The binder, an antibody Fv, covers a loop near the N-terminus of a MerR family transcriptional regulator from Streptomyces, along with the neighboring helical surface. All structures and outcomes here are computed predictions about that interface, and none is measured.

The target sequence is: MVDLTADLQTALWNVTEAAEAAGVAPNVVHNWRYRGRLSIAGRDRKGRPLFLAIDVIRAEKATRERARRTYTAQAA

The starting design is: VH: EVQLVQSGAEVKKPGASVKVSCKASGYNFEFEYVHWVRQAPGQGLEWIGGIYLIIDLTVYRRKFQGRVTMTADTSTSTVYMELSSLRSEDTAVYYCARFQYGNALGVWGQGTLVTVSS VL: DVQVTQSPSSLSASVGDRVTITCRSSQSLLDKHGKNLLSWYLHKPGKAPQLLIYEASKRASGVPDRFSGSGSGTDFTLTISSLQPEDFATYYCMQGVKNPRTFGQGTKVEIK

The predicted pose of the binder on its target:
């Protein structure tokens, strides 16, 4: 379970935690990374990527804002 | 360098409300988790709650739930804490503070004395 | 809630003394990355609290090296190796693991 009350500017999340915090499937987190919307900030002991919590939150907010704008434009 | 500047001292009667401001000067205000901590005379430090703007999160310590409201104005980089239904035991110096160095409170406002007296 | 208890509540000391203050938490303060989320603060009347130590043992910028922190899990210590006149103050530990954030009750260091 991810802690949103930690210092998000220093907290590091793996893919599972990032997905949980953002309310998305893990493949969405991988897509953010692939598209350059999310950068790897570190790696765990097994070399798996870790992300800054604040970057995950920014990626989620940007994705929701793009979806909202698209929906609003189509409704008009 | 980030600074937190608080509003001036307040004197209130029991039952009133007080609204204390905490203005950040510096960078990326919306990324900050701003905490409020108070110290009553002769007492230790007591965490009241905090507001984390970028995720729209507000958390209050249970004893203050229902009496405290924390808000922000991003255009002026200012956080507010309002405490209602004031009692004499709410007399304290109120501090805003933010995280620095992880989950530590590295930056503090200068404090705002709130005195509640008949 | 995570309870944090300091010892002693107060002490008297002279300039040059070694001072040790302990902090005990009701729960482990280790996070999943092995960091101890315990911080120490100095507080003087009329001034804002000042962060001294974060993550149990790391000094904040500008903090003199006479201040050191140690411990892990539930038991932590702040040491002042040679007390200076400006060090007479009240010291607090704080746990950074869970809300509500909780402070120890404070340790007042007074001049002997």
């Amino acid at each position: 379970m991810v802690d949103l009350t930690a210092d998000l500017q220093t907290a590091l999340w793996n893919v599972t935690e990032a997905a949980e915090a953002a309310g998305v499937a893990p493949n969405v987190v991988h897509n953010w990374r692939y598209r350059g919307r999310l950068s790897i900030a570190g790696r765990d002991r097994k070399g798996r990527p870790l992300f800054l919590a604040i970057d995950v939150i920014r990626a989620e907010k940007a994705t929701r804002e793009r979806a909202r704008r698209t929906y609003t434009a189509q409704a008009a | 360098e980030v600074q937190l500047v608080q509003s001036g001292a307040e004197v209130k009667k029991p039952g009133a409300s007080v609204k204390v401001s905490c203005k950040a000067s510096g960078y990326n205000f919306e990324f900050e988790y701003v905490h409020w901590v108070r110290q009553a005379p002769g007492q230790g430090l007591e965490w009241i709650g905090g507001i984390y703007l970028i995720i729209d999160l507000t958390v209050y310590r249970r004893k203050f739930q229902g009496r405290v409201t924390m808000t922000a104005d991003t255009s002026t980089s200012t956080v507010y804490m309002e405490l209602s239904s004031l009692r004499s035991e709410d007399t304290a110096v109120y501090y805003c503070a933010r995280f620095q160095y992880g989950n530590a409170l590295g930056v503090w406002g200068q404090g705002t004395l709130v005195t509640v007296s008949s | 809630d995570v309870q944090v208890t300091q010892s002693p509540s107060s002490l008297s000391a002279s300039v040059g003394d070694r001072v040790t203050i302990t902090c005990r938490s009701s729960q482990s303060l280790l996070d999943k990355h092995g960091k101890n989320l315990l911080s120490w603060y100095l507080h003087k009347p009329g001034k804002a609290p000042q962060l001294l130590i974060y993550e149990a043992s790391k000094r904040a910028s500008g903090v003199p090296d006479r201040f050191s922190g140690s411990g892990s899990g539930t038991d932590f210590t702040l040491t002042i190796s040679s007390l200076q006149p400006e060090d007479f103050a009240t010291y607090y530990c704080m746990q950074g693991v869970k809300n509500p954030r909780t402070f120890g009750q404070g340790t007042k260091v007074e001049i002997k």

Numbering is sequential along each chain, not by an antibody scheme. Binder residues are marked VH or VL, and each round is compared with the incumbent, the best design so far.

Should the combination of VH Y33E, VH N103V and VL R101K be avoided?

Yes, predicted binding drops sharply. In the incumbent, VH Y33 rests on target T5, VL R101 hydrogen-bonds to that threonine and its backbone, and VH N103 lies against target A6 while bonding to the D7 backbone. The variant cannot be placed reliably, but it plausibly weakens several holds on one short stretch of loop.

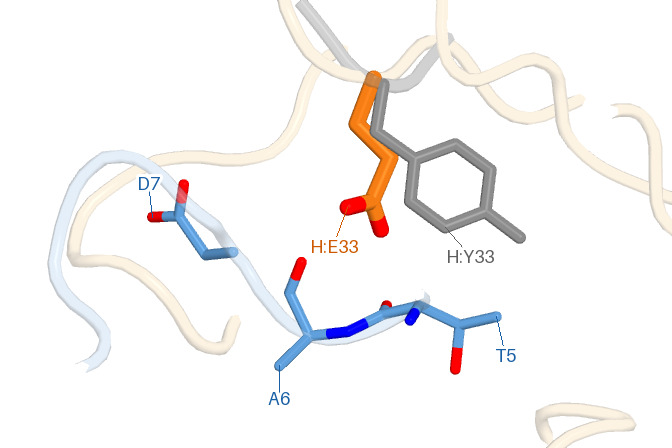
VH Y33E, overlaid on the earlier pose, is shown near target T5, A6 and D7, with the old side chain gray, the new one orange and target residues blue. Dashes in these pictures mark polar contacts in a single prediction; a bond that most other predictions lack is treated as absent in the text.

If VH F31E, Y33F and I54L were made, would binding suffer?

Yes, it is predicted to suffer. VH F31 lies against target I54 and R58, VH I54 against target I54 and K61, and VH Y33 against target T5. The new pose is uncertain, so the loss cannot be traced to any one swap.

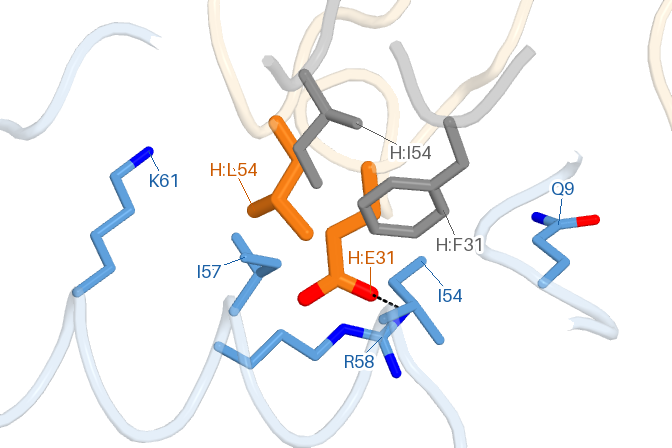
VH I54L and F31E are shown with target Q9, I54, I57, R58 and K61.

After the VH E32Y swap, does binding go down?

Yes, computed binding goes down. This CDR-H1 glutamate has no steady contact with the target, and the tyrosine variant has no dependable pose, so the contacts do not explain the result.

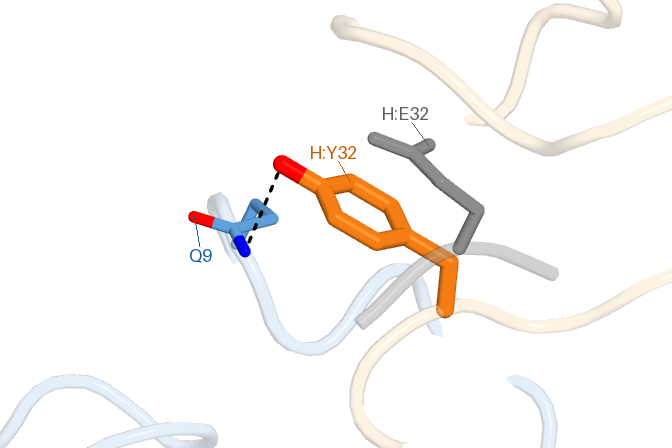
VH E32Y is shown beside target Q9.

Should VH F99Y together with VL H33N be avoided?

Yes, the pair lowers predicted binding. VH F99 in CDR-H3 sits against target A6 and D7, while VL H33 in CDR-L1 hydrogen-bonds to the backbone of target L12. The shorter asparagine might not reach that far, though the variant's placement is too uncertain to tell.

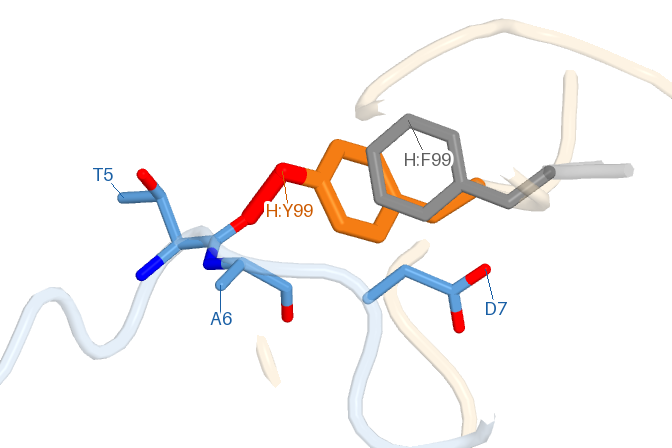
VH F99Y is shown with target T5, A6 and D7.

If VH F31L, VH G102T and VL K32N were made, would binding suffer?

No, it is expected to hold about steady, and the incumbent stays. VH L31 still touches target I54 but loses the contact with R58 and the backbone hydrogen bond to Q9. VH T102 gives up glycine's backbone bond to target D7 and only grazes T10. VL N32 trades a salt bridge with target E17 for faint contact with M1 and E17.

The pose also shifts. VH Y52 and I55 let go of target L8, while VH Y33 picks up target L8 and bonds to the L4 backbone, and VH Y52 meets target T5. These gains may offset the losses.

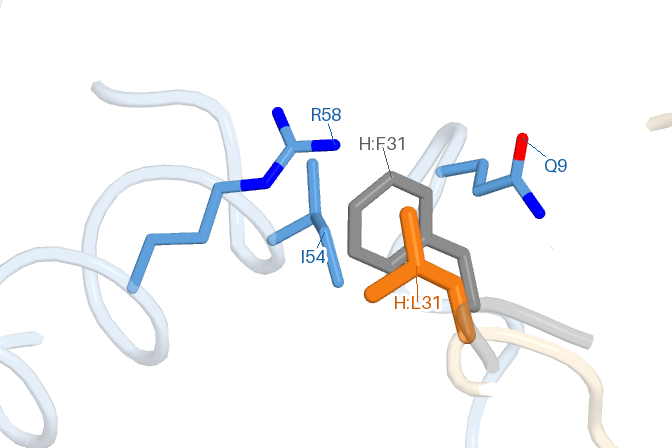
VH F31L is shown with target Q9, I54 and R58.

With VH G102T alone, does binding go down?

Yes, it falls in the prediction. VH G102 bonds to target D7 through its backbone, and a branched threonine may hinder that close approach. No trustworthy pose emerges here, but the previous round also loses this bond, perhaps cushioned by its other swaps and shifted pose.

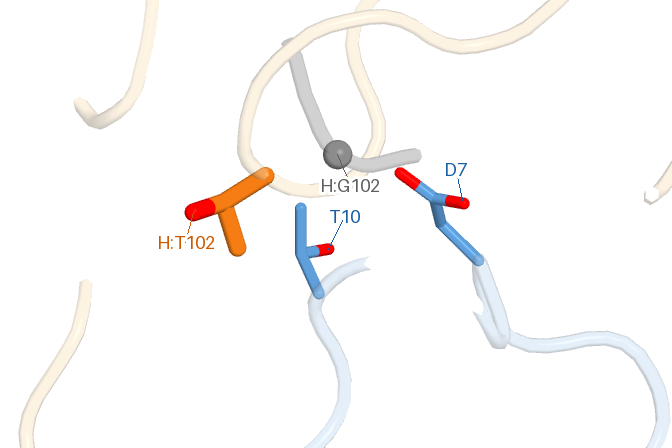
VH G102T is shown with target D7 and T10.

Should VH E32G with VH V59L be avoided?

Yes, modelled binding drops. VH E32 has no stable partner on the target, and VH V59 in CDR-H2 only brushes target T5. With the variant's position unresolved, these sparse contacts offer no explanation.

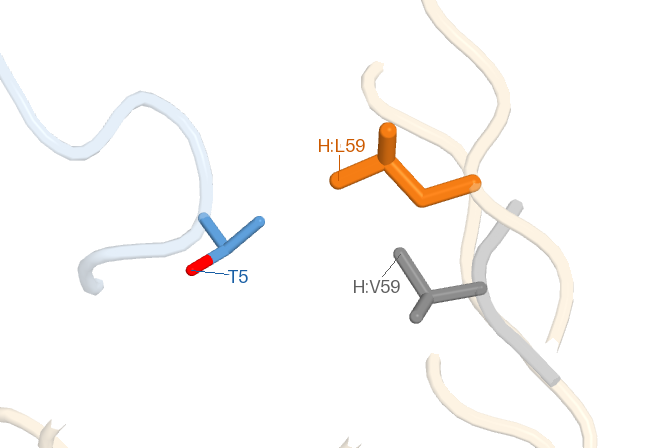
VH V59L is shown beside target T5.

If VH F31D and F99D were made, would binding suffer?

Yes, predicted binding suffers badly. The VH F31 ring covers target I54 and R58, and the VH F99 ring covers target A6 and D7. The new contacts are unknown, but small, charged aspartates would offer less packing surface, and VH D99 might repel target D7.

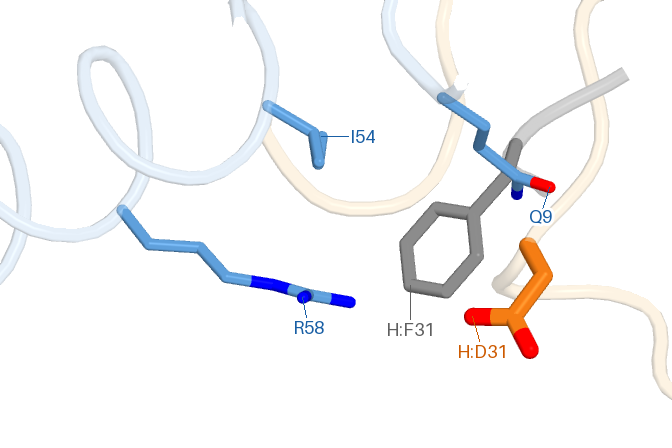
VH F31D is shown with target Q9, I54 and R58.

After VH Y52M, G102Y and N103V, does binding go down?

Yes, computed binding falls steeply. VH Y52 hydrogen-bonds to the backbone of target A6 and L8, while VH G102 and N103 both bond to target D7. Methionine and valine lack the polar groups they replace, and tyrosine may crowd glycine's place, though there is no reliable pose to confirm either idea.

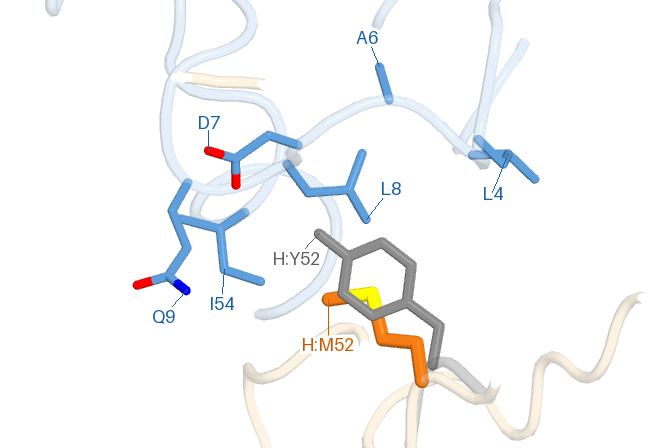
VH Y52M, overlaid on the earlier pose, is shown with target L4, A6, D7, L8, Q9 and I54.

Should VH Y52L on its own be avoided?

Yes, predicted binding weakens. This CDR-H2 tyrosine both leans on target L8 and bonds to the loop's backbone. Leucine is hydrophobic but has no hydroxyl, so lost hydrogen bonds are a likely cause, although the variant's pose is unsettled.

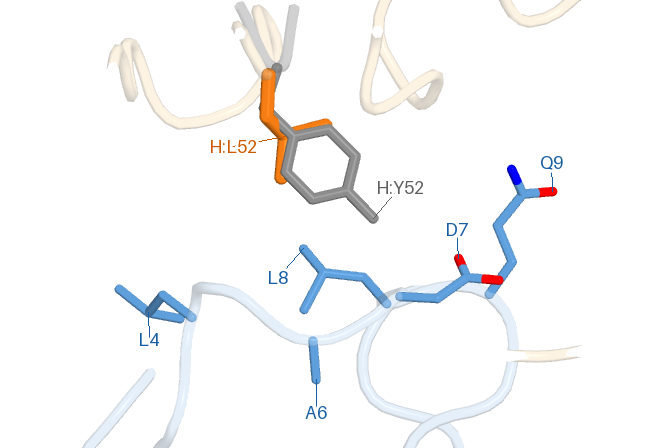
VH Y52L is shown with target L4, A6, D7, L8 and Q9.

If VH F31S were made, would binding suffer?

No, it is predicted to improve, and this variant becomes the incumbent. Serine keeps the backbone hydrogen bond to target Q9 and replaces the ring's packing against target I54 and R58 with a hydrogen bond to R58. The arginine seems to favor a polar partner here.

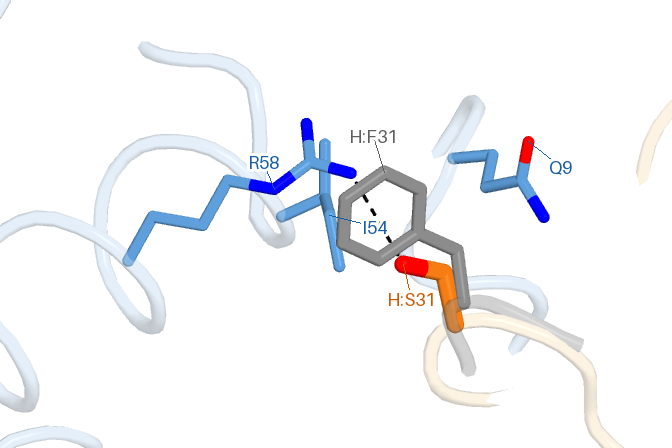
VH F31S is shown with target Q9, I54 and R58.

After VH Y33S, I54Q and L57F, does binding go down?

Yes, modelled binding goes down a long way. In the incumbent, VH Y33 meets target T5, VH I54 nestles against target I54, I57 and K61, and VH L57 touches target L4. A small serine, a polar glutamine and a bulkier phenylalanine could each disturb that packing, but the variant has no clear pose to show which does.

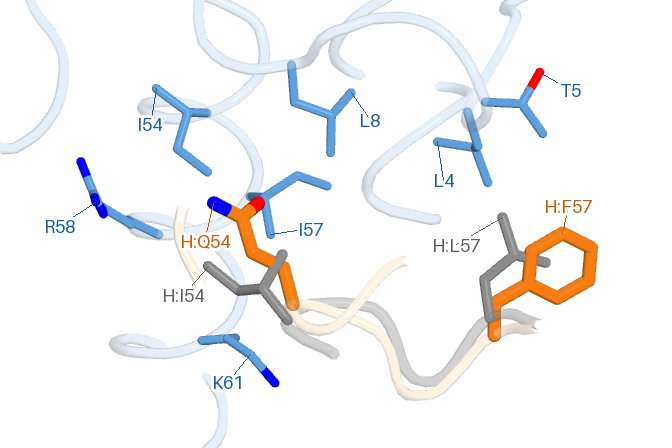
VH I54Q and L57F, overlaid on the earlier pose, are shown with target L4, T5, L8, I54, I57, R58 and K61.

Should the set VH S31G, I55M and F99V be avoided?

Yes, expected binding drops heavily. Glycine has no side chain to bond with target R58, methionine alters the fit of VH I55 among target L4, L8 and I57, and valine offers target A6 and D7 less surface than a ring. These remain possibilities, since the new arrangement is uncertain.

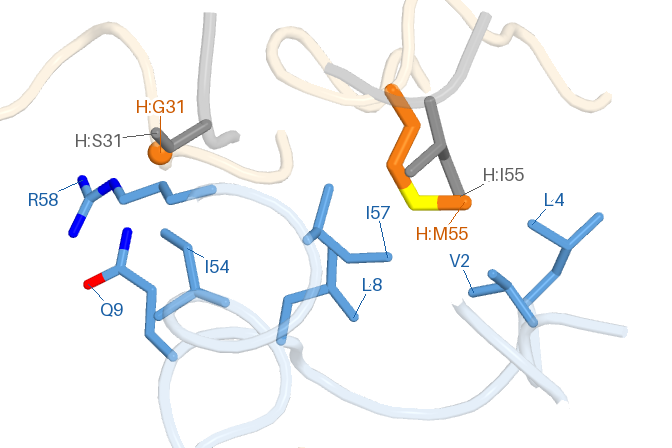
VH I55M and S31G are shown with target V2, L4, L8, Q9, I54, I57 and R58.

If VH S31E and E32Y were made, would binding suffer?

No, predicted binding improves, and both swaps are carried forward. VH E31 turns the hydrogen bond with target R58 into a salt bridge, rests against target I54 and keeps the backbone bond to Q9. VH Y32 lies against target Q9, which the glutamate only skimmed. Elsewhere, VH L57 leaves target L4, and VL N99 loses a hydrogen bond to target T5.

Both new residues appear in earlier losing rounds, VH Y32 beside VH F31, and VH E31 beside VH E32 with further swaps. Their value seems to depend on context, perhaps on having just one acid at these two positions, facing the arginine.

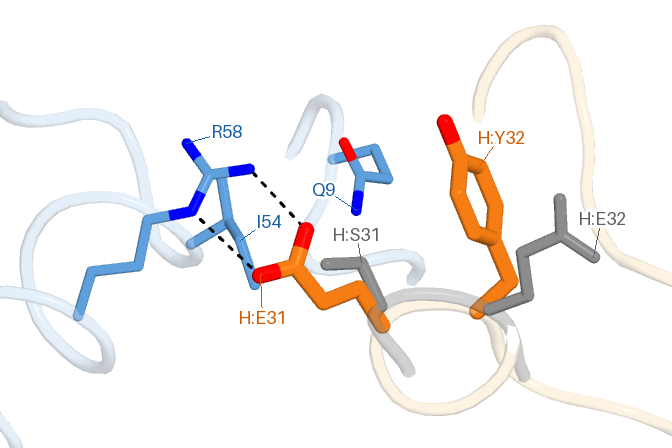
VH S31E and E32Y are shown with target Q9, I54 and R58.

After VH Y33L, VH F99Y and VL N99V, does binding go down?

No, computed binding goes up instead, making this the incumbent. VH Y99 keeps the ring against target A6 and D7 and adds a hydrogen bond to the T5 backbone. VH L33 and VL V99 sit against target T5 as their predecessors do, now with purely aliphatic side chains that may suit its methyl group.

Nearby, VH Y52 gains a bond to the target A6 backbone and VH L57 returns to target L4, while VH I54 loses its packing with target I54 and K61, and VH I55 with target L8. The added hydroxyl is a plausible contributor, but no round isolates it, and VH F99Y fares worse when paired with VL H33N.

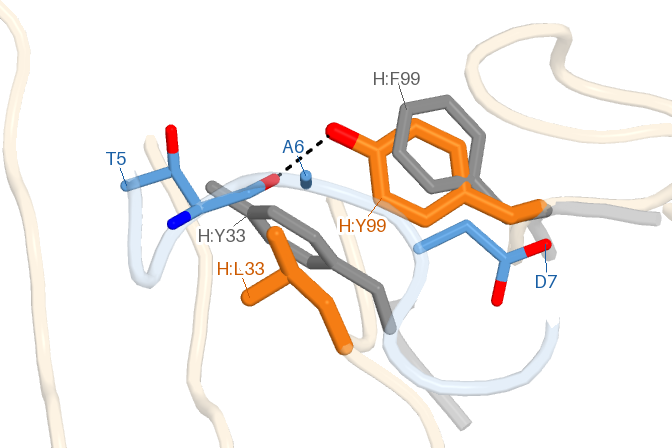
VH F99Y and Y33L are shown with target T5, A6 and D7.

Should VH Y52L with VH Y99S be avoided?

Yes, predicted binding falls far below the incumbent's. VH L52 still touches target L8 but no longer bonds to the A6 and L8 backbone. VH S99 retains contact with target D7 while losing A6 and the T5 backbone bond. VH N103 also slips off target A6, and a new contact between VH L57 and target T5 appears to be poor compensation. Both tyrosines probably matter because their rings pack while holding a hydroxyl within reach of the backbone.

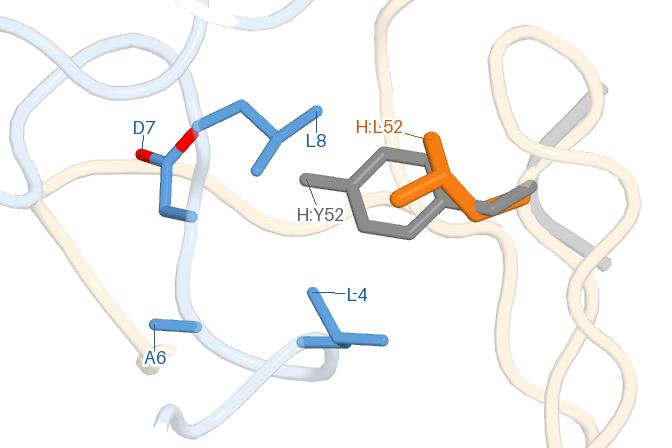
VH Y52L is shown with target L4, A6, D7 and L8.

Which design ranks highest overall?

It is the one carrying VH F31E, E32Y, Y33L and F99Y with VL N99V. Its predicted binding is far better than the starting design's, and its interface is modelled with moderate confidence.

Its sequence is: VH: EVQLVQSGAEVKKPGASVKVSCKASGYNFEEYLVHWVRQAPGQGLEWIGGIYLIIDLTVYRRKFQGRVTMTADTSTSTVYMELSSLRSEDTAVYYCARYQYGNALGVWGQGTLVTVSS VL: DVQVTQSPSSLSASVGDRVTITCRSSQSLLDKHGKNLLSWYLHKPGKAPQLLIYEASKRASGVPDRFSGSGSGTDFTLTISSLQPEDFATYYCMQGVKVPRTFGQGTKVEIK

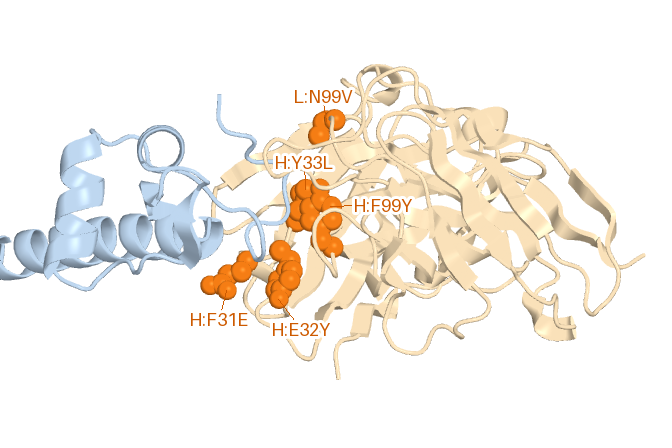
The whole final complex is shown with the target pale blue, the binder pale orange and the side chains that differ from the start as orange spheres.

What does this target want from a binder?

The predictions favor hydrogen bonds to the backbone of the target loop from T5 to L8, supplied by tyrosines at VH 52 and 99, asparagine at VH 103 and arginine at VL 101. Glycine at VH 102 adds its own backbone bond to target D7. Around this polar core they favor aliphatic packing, with VH L33 and VL V99 on target T5, and VH I54, I55 and L57 across target L4 and I57.

At the edge, the preferred pairing is glutamate at VH 31, facing target R58, with tyrosine at VH 32 against target Q9. The best design also keeps VL K32 opposite target E17 and VL H33 on the target L12 backbone, though neither is tested alone.

The predictions argue against removing the rings at VH 52 and 99, enlarging VH G102, or placing tyrosine at VH 32 beside phenylalanine at VH 31. Glutamate or serine at VH 33 and an acid near target D7 also look unfavorable, though that evidence comes only from combined swaps.